The target is a DinB family protein from Bacteroidota. Its binding site here is a mostly helical surface, where hydrophobic side chains sit among threonines, a serine and lysines, with neighboring loops extending the patch.

Target sequence: MKPSTTTYPEYFQRYINQVKEDDLKLAFKTQMPTAEIFFQSISEEFSLRRYAEDKWTIREVLQHVIDAERVFSYRALCFARKEQSILPSFDENSYTINSHANDRLWNEMIEEFTASRKSSEYLFNSFSDDALNTIGKASDYTISVAALGFITVGHVEHHIRIIKERYIGV

The starting design was a 67-residue minibinder: SDEDEILDENDMMEIESYVENAIFLIKLLIRDPGGGPAALLIRLIRELIEFIAEALERMEERKKRRQ

This is the structural model for those sequences.
């Protein structure tokens, strides 16, 4: 079941709304093969496209997706383990610049996404209902472990939709 | 029965997702807007069709077990 809107900041609603499934385990299971196939459908040359001069390449978008999933998974791990400290935010633009994503091999990035997602699935599937309902502190907000799971799935849906609509135009 | 209905609904949601993705890949194949080579796109479409078939088989097996 999707988390209560009181367990996450309104900003993240845009990602949670992207998830069709009410069950988190199903959401992860359904997205994994389709996301992998989607990225595989993009050629190495096309992965370097920007839709405007000041926008990320598709490669940089995938790097951001991989980075964000690691951050969301780390937060979920910590909060499920009852971490009391406030976890930091991350500067996605700075991370993308310093990743040098455009110098990476496209197929290796897709493999990294797949491996990272498999790790996330094992992590979230291991959580009890009590762990999923646990709330922790990140930056200036509180958020539940369950919300982080749905955000992880919805964040990928959001970026795939952006690539389809703005980079490809199909 | 209730568990079977939930599992059937889950499989249907997977099928809907696979179909949506297959339609997208077919559009890429037809329009050729810088996607991968045609052979690659066709292979990916076949993979999605296989996933659809697997989900349908799970639904059929559950239906048989109830009979």
């Amino acid at each position: 079941m999707k988390p209560s809107t009181t367990t996450y900041p309104e900003y993240f609603q845009r990602y949670i709304n992207q998830v069709k499934e009410d069950d988190l385990k199903l959401a992860f299971k359904t997205q994994m093969p389709t996301a992998e196939i989607f990225f595989q459908s993009i050629s190495e040359e096309f992965s370097l496209r920007r839709y405007a001069e000041d926008k990320w390449t598709i490669r940089e978008v995938l790097q951001h997706v991989i980075d964000a999933e690691r951050v969301f998974s780390y937060r979920a791990l910590c909060f499920a383990r009852k971490e009391q400290s406030i976890l930091p935010s991350f500067d996605e633009n700075s991370y993308t610049i310093n990743s040098h994503a455009n110098d990476r091999l496209w197929n290796e990035m897709i493999e990294e996404f797949t491996a990272s997602r498999k790790s996330s699935e094992y992590l979230f599937n291991s959580f009890s209902d009590d762990a999923l309902n646990t709330i922790g502190k990140a930056s200036d907000y509180t958020i539940s472990v369950a919300a982080l799971g749905f955000i992880t799935v919805g964040h990928v849906e959001h970026h795939i939709r952006i690539i389809k609509e703005r980079y490809i135009g199909v | 029965s209730d568990e079977d209905e939930i599992l059937d609904e889950n499989d249907m949601m997977e099928i809907e997702s696979y179909v949506e993705n297959a339609i997208f890949l077919i559009k890429l194949l037809i329009r050729d807007p810088g996607g991968g080579p045609a052979a690659l796109l066709i292979r990916l479409i076949r993979e999605l069709i296989e996933f659809i078939a697997e989900a349908l088989e799970r639904m059929e097996e559950r239906k048989k077990r109830r009979q």

The binder faced the target with two helices. The first reached from target Lys20 and Leu26, past Thr34, to Phe38 and Val170. The second lay along target Pro33, Ile37, Gln40 and Ser41. At each step, a script made one or two swaps in the parent, meaning the best design so far. All the structures and binding outcomes described here were computed, not measured.

The first step paired p.Glu20Ser with p.Gly36His, and the predicted outcome was a large loss of affinity. Binder Glu20 had formed a salt bridge with target Lys20, while Gly36, in the loop between the binder's helices, had made a backbone-to-backbone hydrogen bond with target Ser41. The variant could not be placed reliably on the target. Losing the charge or stiffening the loop might have been responsible, and both swaps were dropped.

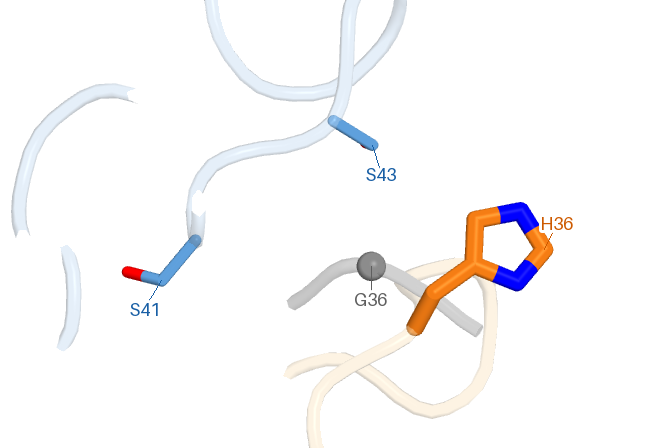
The swap p.Gly36His, overlaid on the parent's pose near target Ser41 and Ser43, with the old side chain gray, the new one orange and target residues blue. Each close-up shows one of several predicted models, with close polar atoms joined by dashes; only those that persist from model to model count as bonds in the text.

With p.Ser17Ala and p.Leu41Tyr, the binder was predicted to grip the target better. Binder Ala17 only grazed target Thr30 and Thr34, as the serine had. Binder Tyr41 made less contact with target Ser41 than the leucine, but its neighbor Leu40 now settled against that serine. Alanine's preference for helices or this shift in packing may have helped. Both swaps went into the new parent.

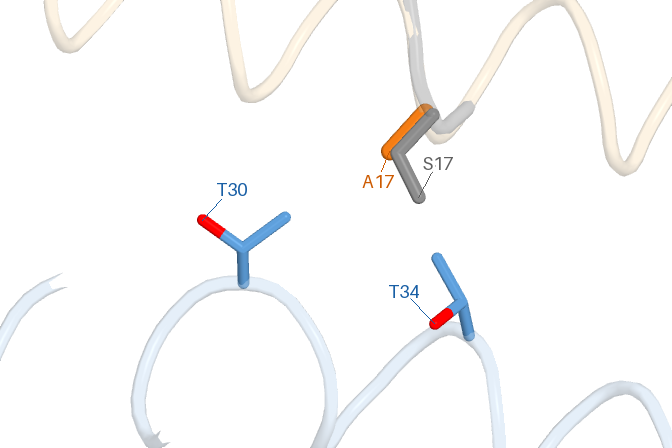
The swap p.Ser17Ala beside target Thr30 and Thr34.

After p.Leu25Lys and p.Leu44Ala, the computed affinity was far lower. Binder Leu25 had lightly touched target Ile37 and Ser41, and Leu44 had rested against target Ile37, Gln40 and Ser41. No dependable bound structure emerged. Shrinking one leucine and putting a charge in place of the other plausibly spoiled the hydrophobic cover over Ile37. The parent was kept.

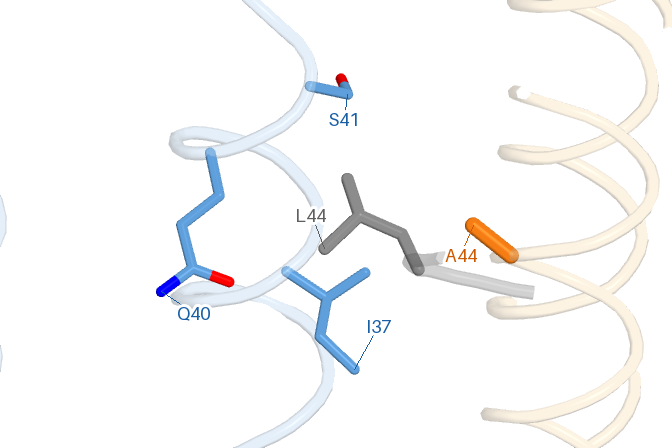
The swap p.Leu44Ala, overlaid on the parent's pose, with target Ile37, Gln40 and Ser41.

Once p.Leu28Tyr and p.Leu48Phe were made, the modelled interaction was badly undermined. Binder Leu28 had brushed target Ile168 and Val170, and binder Leu48 had leaned on target Ile37. Either aromatic ring may have been too bulky, but the variant's placement was too uncertain to show a clash. Neither swap was retained.

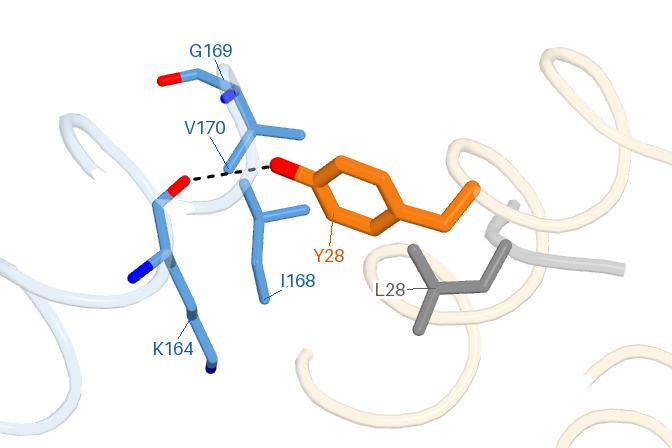
The swap p.Leu28Tyr near target Lys164, Ile168 and Val170.

For p.Arg31Leu, the predicted outcome was a loss of affinity. Arg31, at the end of the binder's first helix, had donated a hydrogen bond to the backbone of target Ile168. A leucine side chain cannot do that, and it lay against target Val170 instead. The hydrophobic contact apparently did not repay the lost polar one, so arginine stayed.

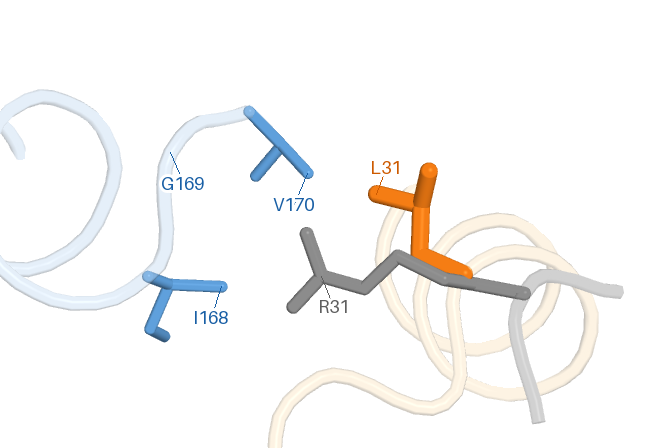
The swap p.Arg31Leu beside target Ile168, Gly169 and Val170.

With p.Glu47Trp, the binder was expected to grip the target far worse. Glu47, on the binder's second helix, had sat just within reach of target Ile37 and Gln40. The tryptophan variant had no convincing bound arrangement and was discarded. Such faint original contacts do not explain the size of the loss, though a large, rigid ring may have been hard to accommodate.

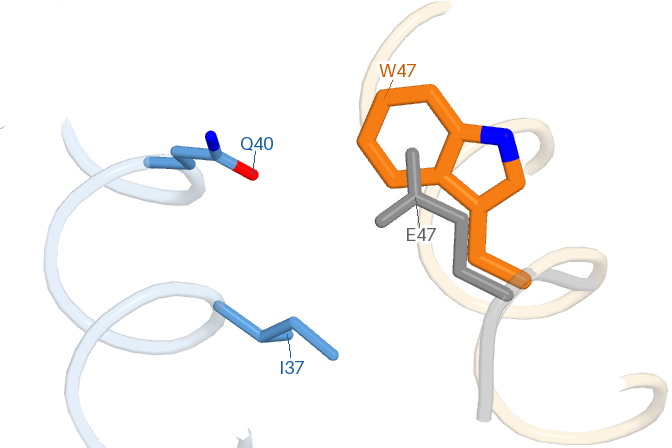
The swap p.Glu47Trp near target Ile37 and Gln40.

After p.Glu14Met, the predicted affinity was far higher. Glu14, on the binder's first helix, had lain against target Lys29 and formed a salt bridge with it. Methionine gave up the bridge but spread across target Leu26, Lys29 and Thr30. A close approach between like charges, binder Arg58 and target Lys29, also disappeared. Lysine has a long hydrocarbon stem and threonine a methyl group, so together with the leucine they probably offered a good bed for a flexible nonpolar chain. This variant became the parent.

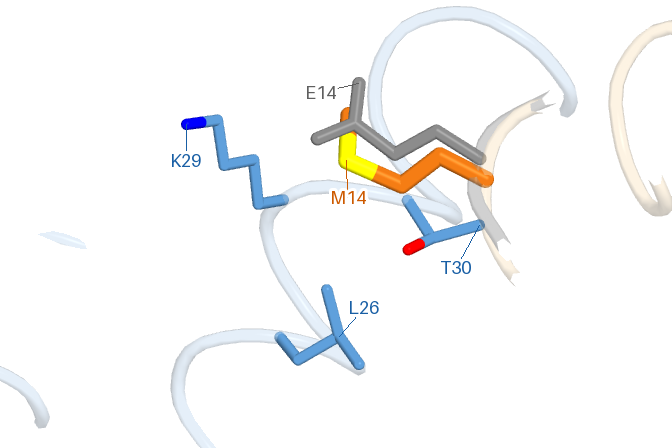
The swap p.Glu14Met among target Leu26, Lys29 and Thr30.

Once p.Ala17Lys and p.Phe24Ile were introduced, the computed interaction was severely weakened. Binder Ala17 had skimmed target Thr30 and Thr34, while the ring of binder Phe24 had spanned target Phe38, Lys164 and Val170. The new complex could not be modelled with confidence. Lysine may have lacked room, or isoleucine may have lacked the ring's reach. Both were left behind.

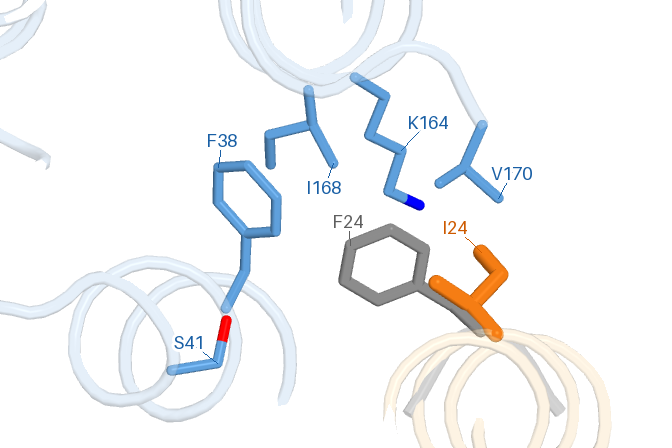
The swap p.Phe24Ile, overlaid on the parent's pose, with target Phe38, Lys164 and Val170.

For p.Arg31Leu combined with p.Glu47Tyr, the prediction was a large loss of affinity. In the parent, Arg31 had bonded to the backbone of target Ile168, and Glu47 had grazed target Ile37 and Gln40. The variant found no reliable placement and was dropped. The leucine swap had already hurt an earlier parent, and the steeper fall here hinted that tyrosine, like tryptophan, suited binder position 47 poorly.

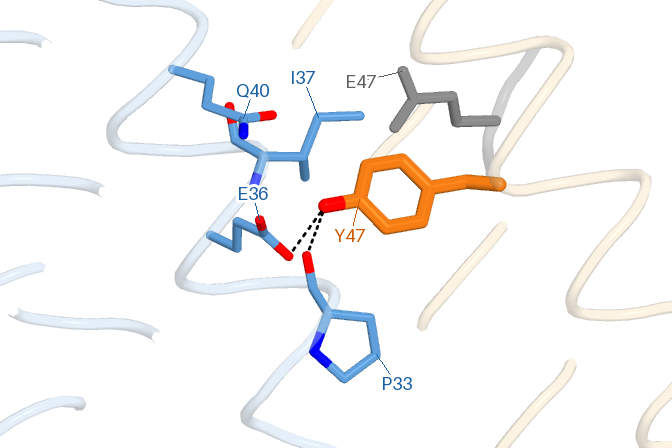
The swap p.Glu47Tyr near target Pro33, Glu36, Ile37 and Gln40.

With p.Asn10Asp and p.Leu44Asn, the binder's predicted grip was far worse. Binder Asp10 kept the contact with target Leu26. Binder Asn44 still met target Ile37 and made a hydrogen bond to Ser41, but lost the leucine's packing against Gln40 and Ser41. Elsewhere, binder Glu47 gained contact with target Ile37, and binder Met13 left target Lys20. A hydrogen bond may have been poor compensation for the lost hydrophobic surface. The parent stood.

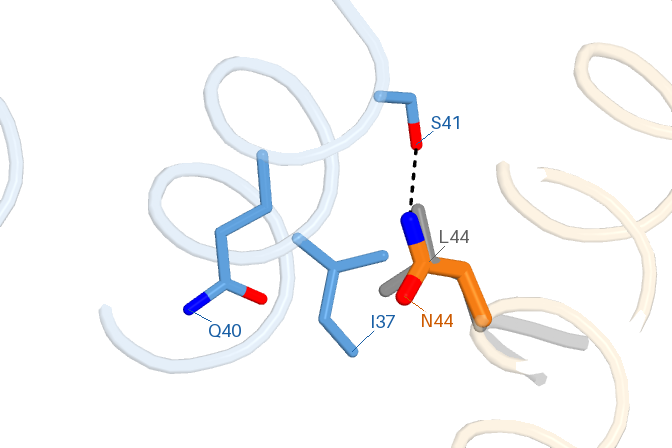
The swap p.Leu44Asn beside target Ile37, Gln40 and Ser41.

After p.Glu47Arg and p.Phe51Leu, the modelled affinity was higher. Binder Arg47 rested on target Ile37, which the glutamate had hardly reached. Binder Leu51 kept the phenylalanine's contact with target Pro33 but not the one with Ile37. Arginine's flexible stem can cover a hydrophobic residue while its charge stays in water, so the two swaps may have complemented each other. Their separate effects were unknown, and both were carried forward.

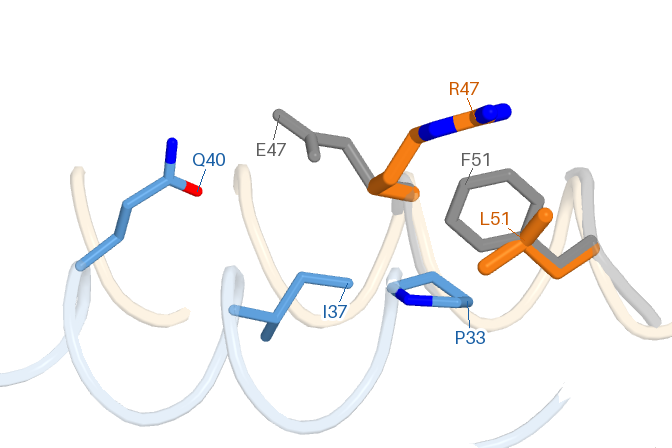
The swaps p.Phe51Leu and p.Glu47Arg with target Pro33, Ile37 and Gln40.

Once p.Asn21Met was made, the predicted interaction remained about as strong as the parent's. Binder Met21 kept the asparagine's contact with target Thr34 and also reached Phe38. Binder Arg31 and Tyr41 picked up packing against target Val170 and Ser41, respectively. The contacts do not explain why this brought no gain, and the swap was not adopted.

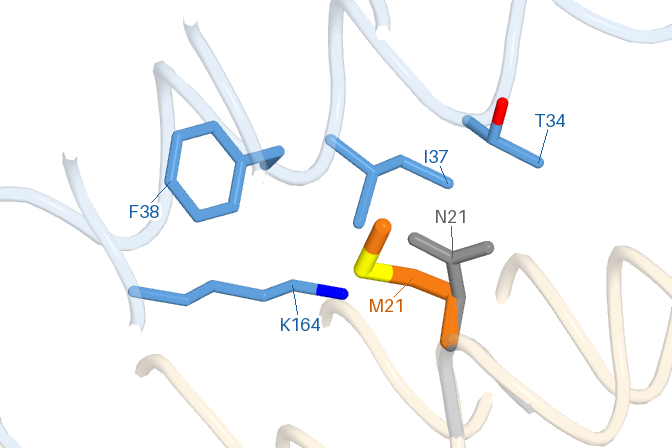
The swap p.Asn21Met near target Thr34, Ile37, Phe38 and Lys164.

For p.Asp8Thr with p.Asn10Asp, the predicted outcome was essentially no change in affinity. Binder position 8 had no stable contact with the target before or after, and position 10 stayed against target Leu26. The parent was kept. Because Asp10 was tolerated here, p.Leu44Asn became the likelier cause of the earlier loss when those two were paired.

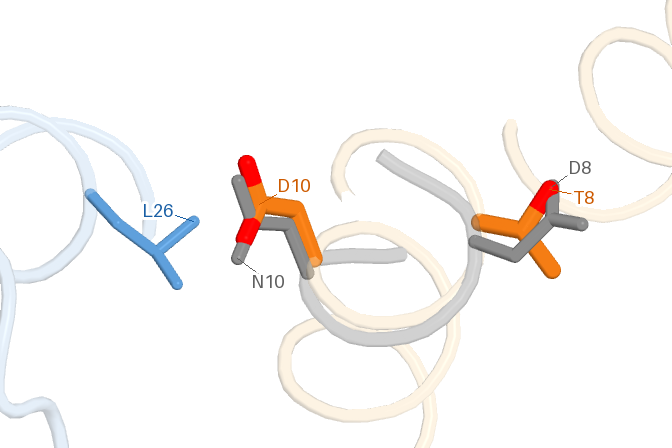
The swaps p.Asn10Asp and p.Asp8Thr with target Leu26.

With p.Asn21Ala and p.Tyr41Leu, the binder was computed to grip the target about the same. Binder Ala21 still met target Thr34, and the restored Leu41 took over from binder Leu40 against target Ser41. In the binder's loop, Pro33 reached target Ile168, while Gly34 and Gly36 made backbone hydrogen bonds to target Ser43 and Ser41. However, binder Glu20 lost its salt bridge and Arg31 its hydrogen bond. The gains and losses seemed to cancel, and the parent was unchanged.

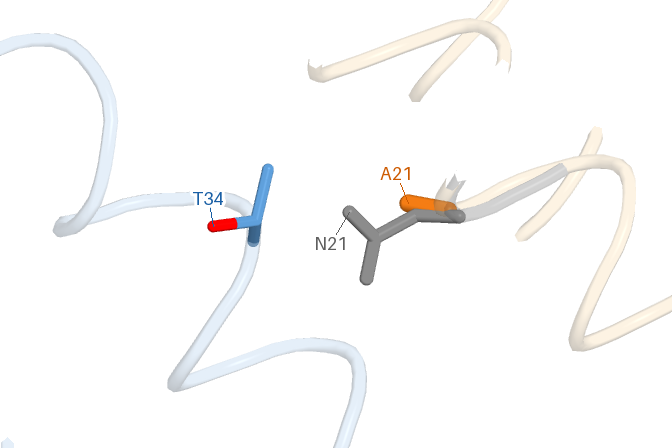
The swap p.Asn21Ala beside target Thr34.

After p.Met13Gln and p.Leu48Trp, the expected affinity was far lower. Binder Met13 had stretched over target Lys20, Glu21 and Leu26, whereas glutamine only brushed the latter two. Binder Trp48 added target Pro33 and Thr34 to the leucine's Ile37 contact. Meanwhile, target Thr34 lost its packing with binder Tyr18 and gained a hydrogen bond from binder Asn21. Lost methionine packing, crowding by tryptophan or both could account for the result. Neither swap was kept.

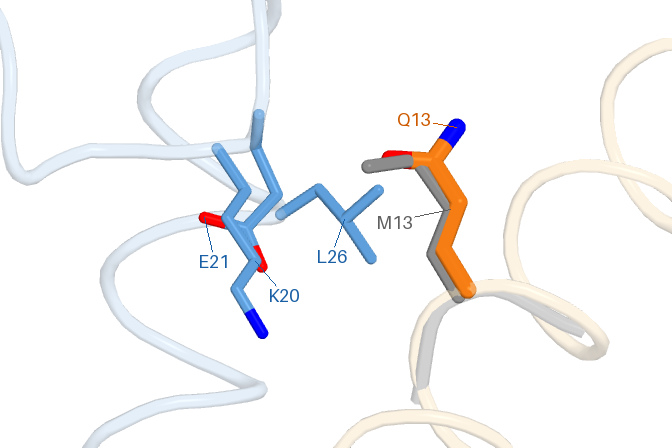
The swap p.Met13Gln near target Lys20, Glu21 and Leu26.

Once p.Leu40Val and p.Leu44Glu were in place, the modelled interaction was sharply undermined. Binder Leu40 had pressed against target Ser41, but the shorter valine only grazed Gln40 and Ser41. Binder Glu44 held on to target Ile37 while losing Gln40 and Ser41, and a charge beside that isoleucine was probably costly. The pair was dropped, like every other pair that replaced Leu44.

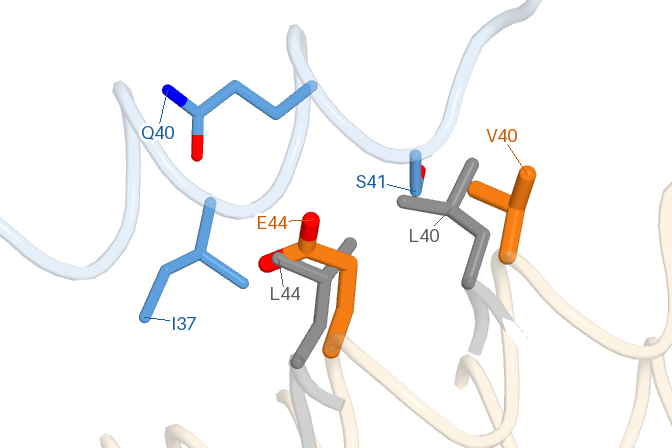
The swaps p.Leu44Glu and p.Leu40Val with target Ile37, Gln40 and Ser41.

For p.Asn10Leu with p.Tyr41Ser, the predicted outcome was a large loss of affinity. Binder Leu10 kept target Leu26 and added Lys29, while serine at binder position 41 lost the tyrosine's faint touch on target Ser41. Binder Asn21 gained a hydrogen bond to the backbone of target Thr34, and binder Lys27 reached target Val170. Yet binder Met13, Met14 and Arg47 came away from target Lys20, Leu26 and Ile37, respectively. This suggested a broad shift in how the binder sat, which could not be assigned to either swap. The parent stayed.

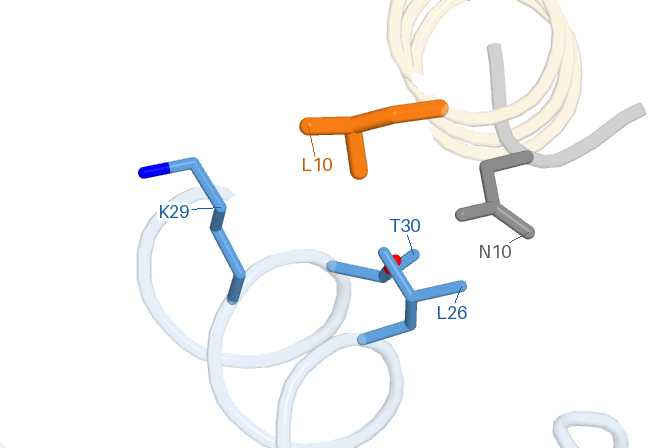
The swap p.Asn10Leu beside target Leu26, Lys29 and Thr30.

The best design overall carried p.Glu14Met, p.Ser17Ala, p.Leu41Tyr, p.Glu47Arg and p.Phe51Leu. It was predicted to bind far better than the starting design, and its interface was modelled with confidence.

Final sequence: SDEDEILDENDMMMIEAYVENAIFLIKLLIRDPGGGPAALYIRLIRRLIELIAEALERMEERKKRRQ

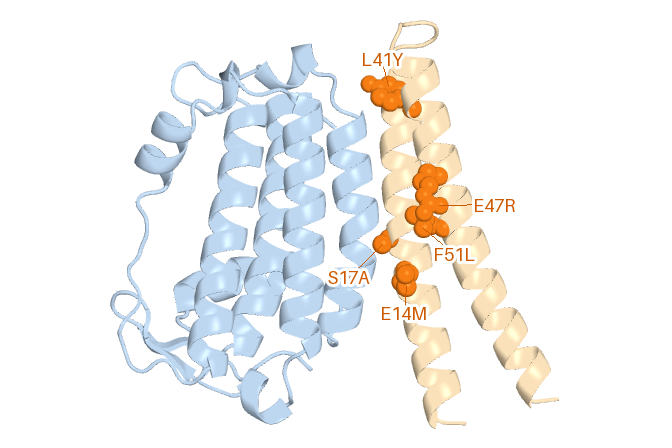
The whole final complex, with the target pale blue, the binder pale orange and the side chains that differ from the start as orange spheres.

On the binder's first helix, the predictions favored flexible hydrophobic side chains around target Leu26. Met14 had the clearest support, as a large gain from a single swap, and Met13 packed beside it. Farther along, the favored binder kept a small residue at position 17, Tyr18 over target Pro33 and Thr34, and Phe24 against target Phe38, Lys164 and Val170. Its polar links ran from Glu20 to target Lys20 and from Arg31 to the backbone of target Ile168. Binder position 21 appeared more permissive.

On the second helix, the predictions favored aliphatic cover of the target ridge from Pro33 through Ile37 to Ser41, supplied by binder Leu40, Leu44, Leu48, Leu51 and the long side chain of Arg47. They argued against leucine at binder position 31 and large aromatic rings at 47. With less certainty, because those swaps came in pairs, they also argued against small or polar residues at 44, aromatic rings at 48, and giving up Met13 or Phe24.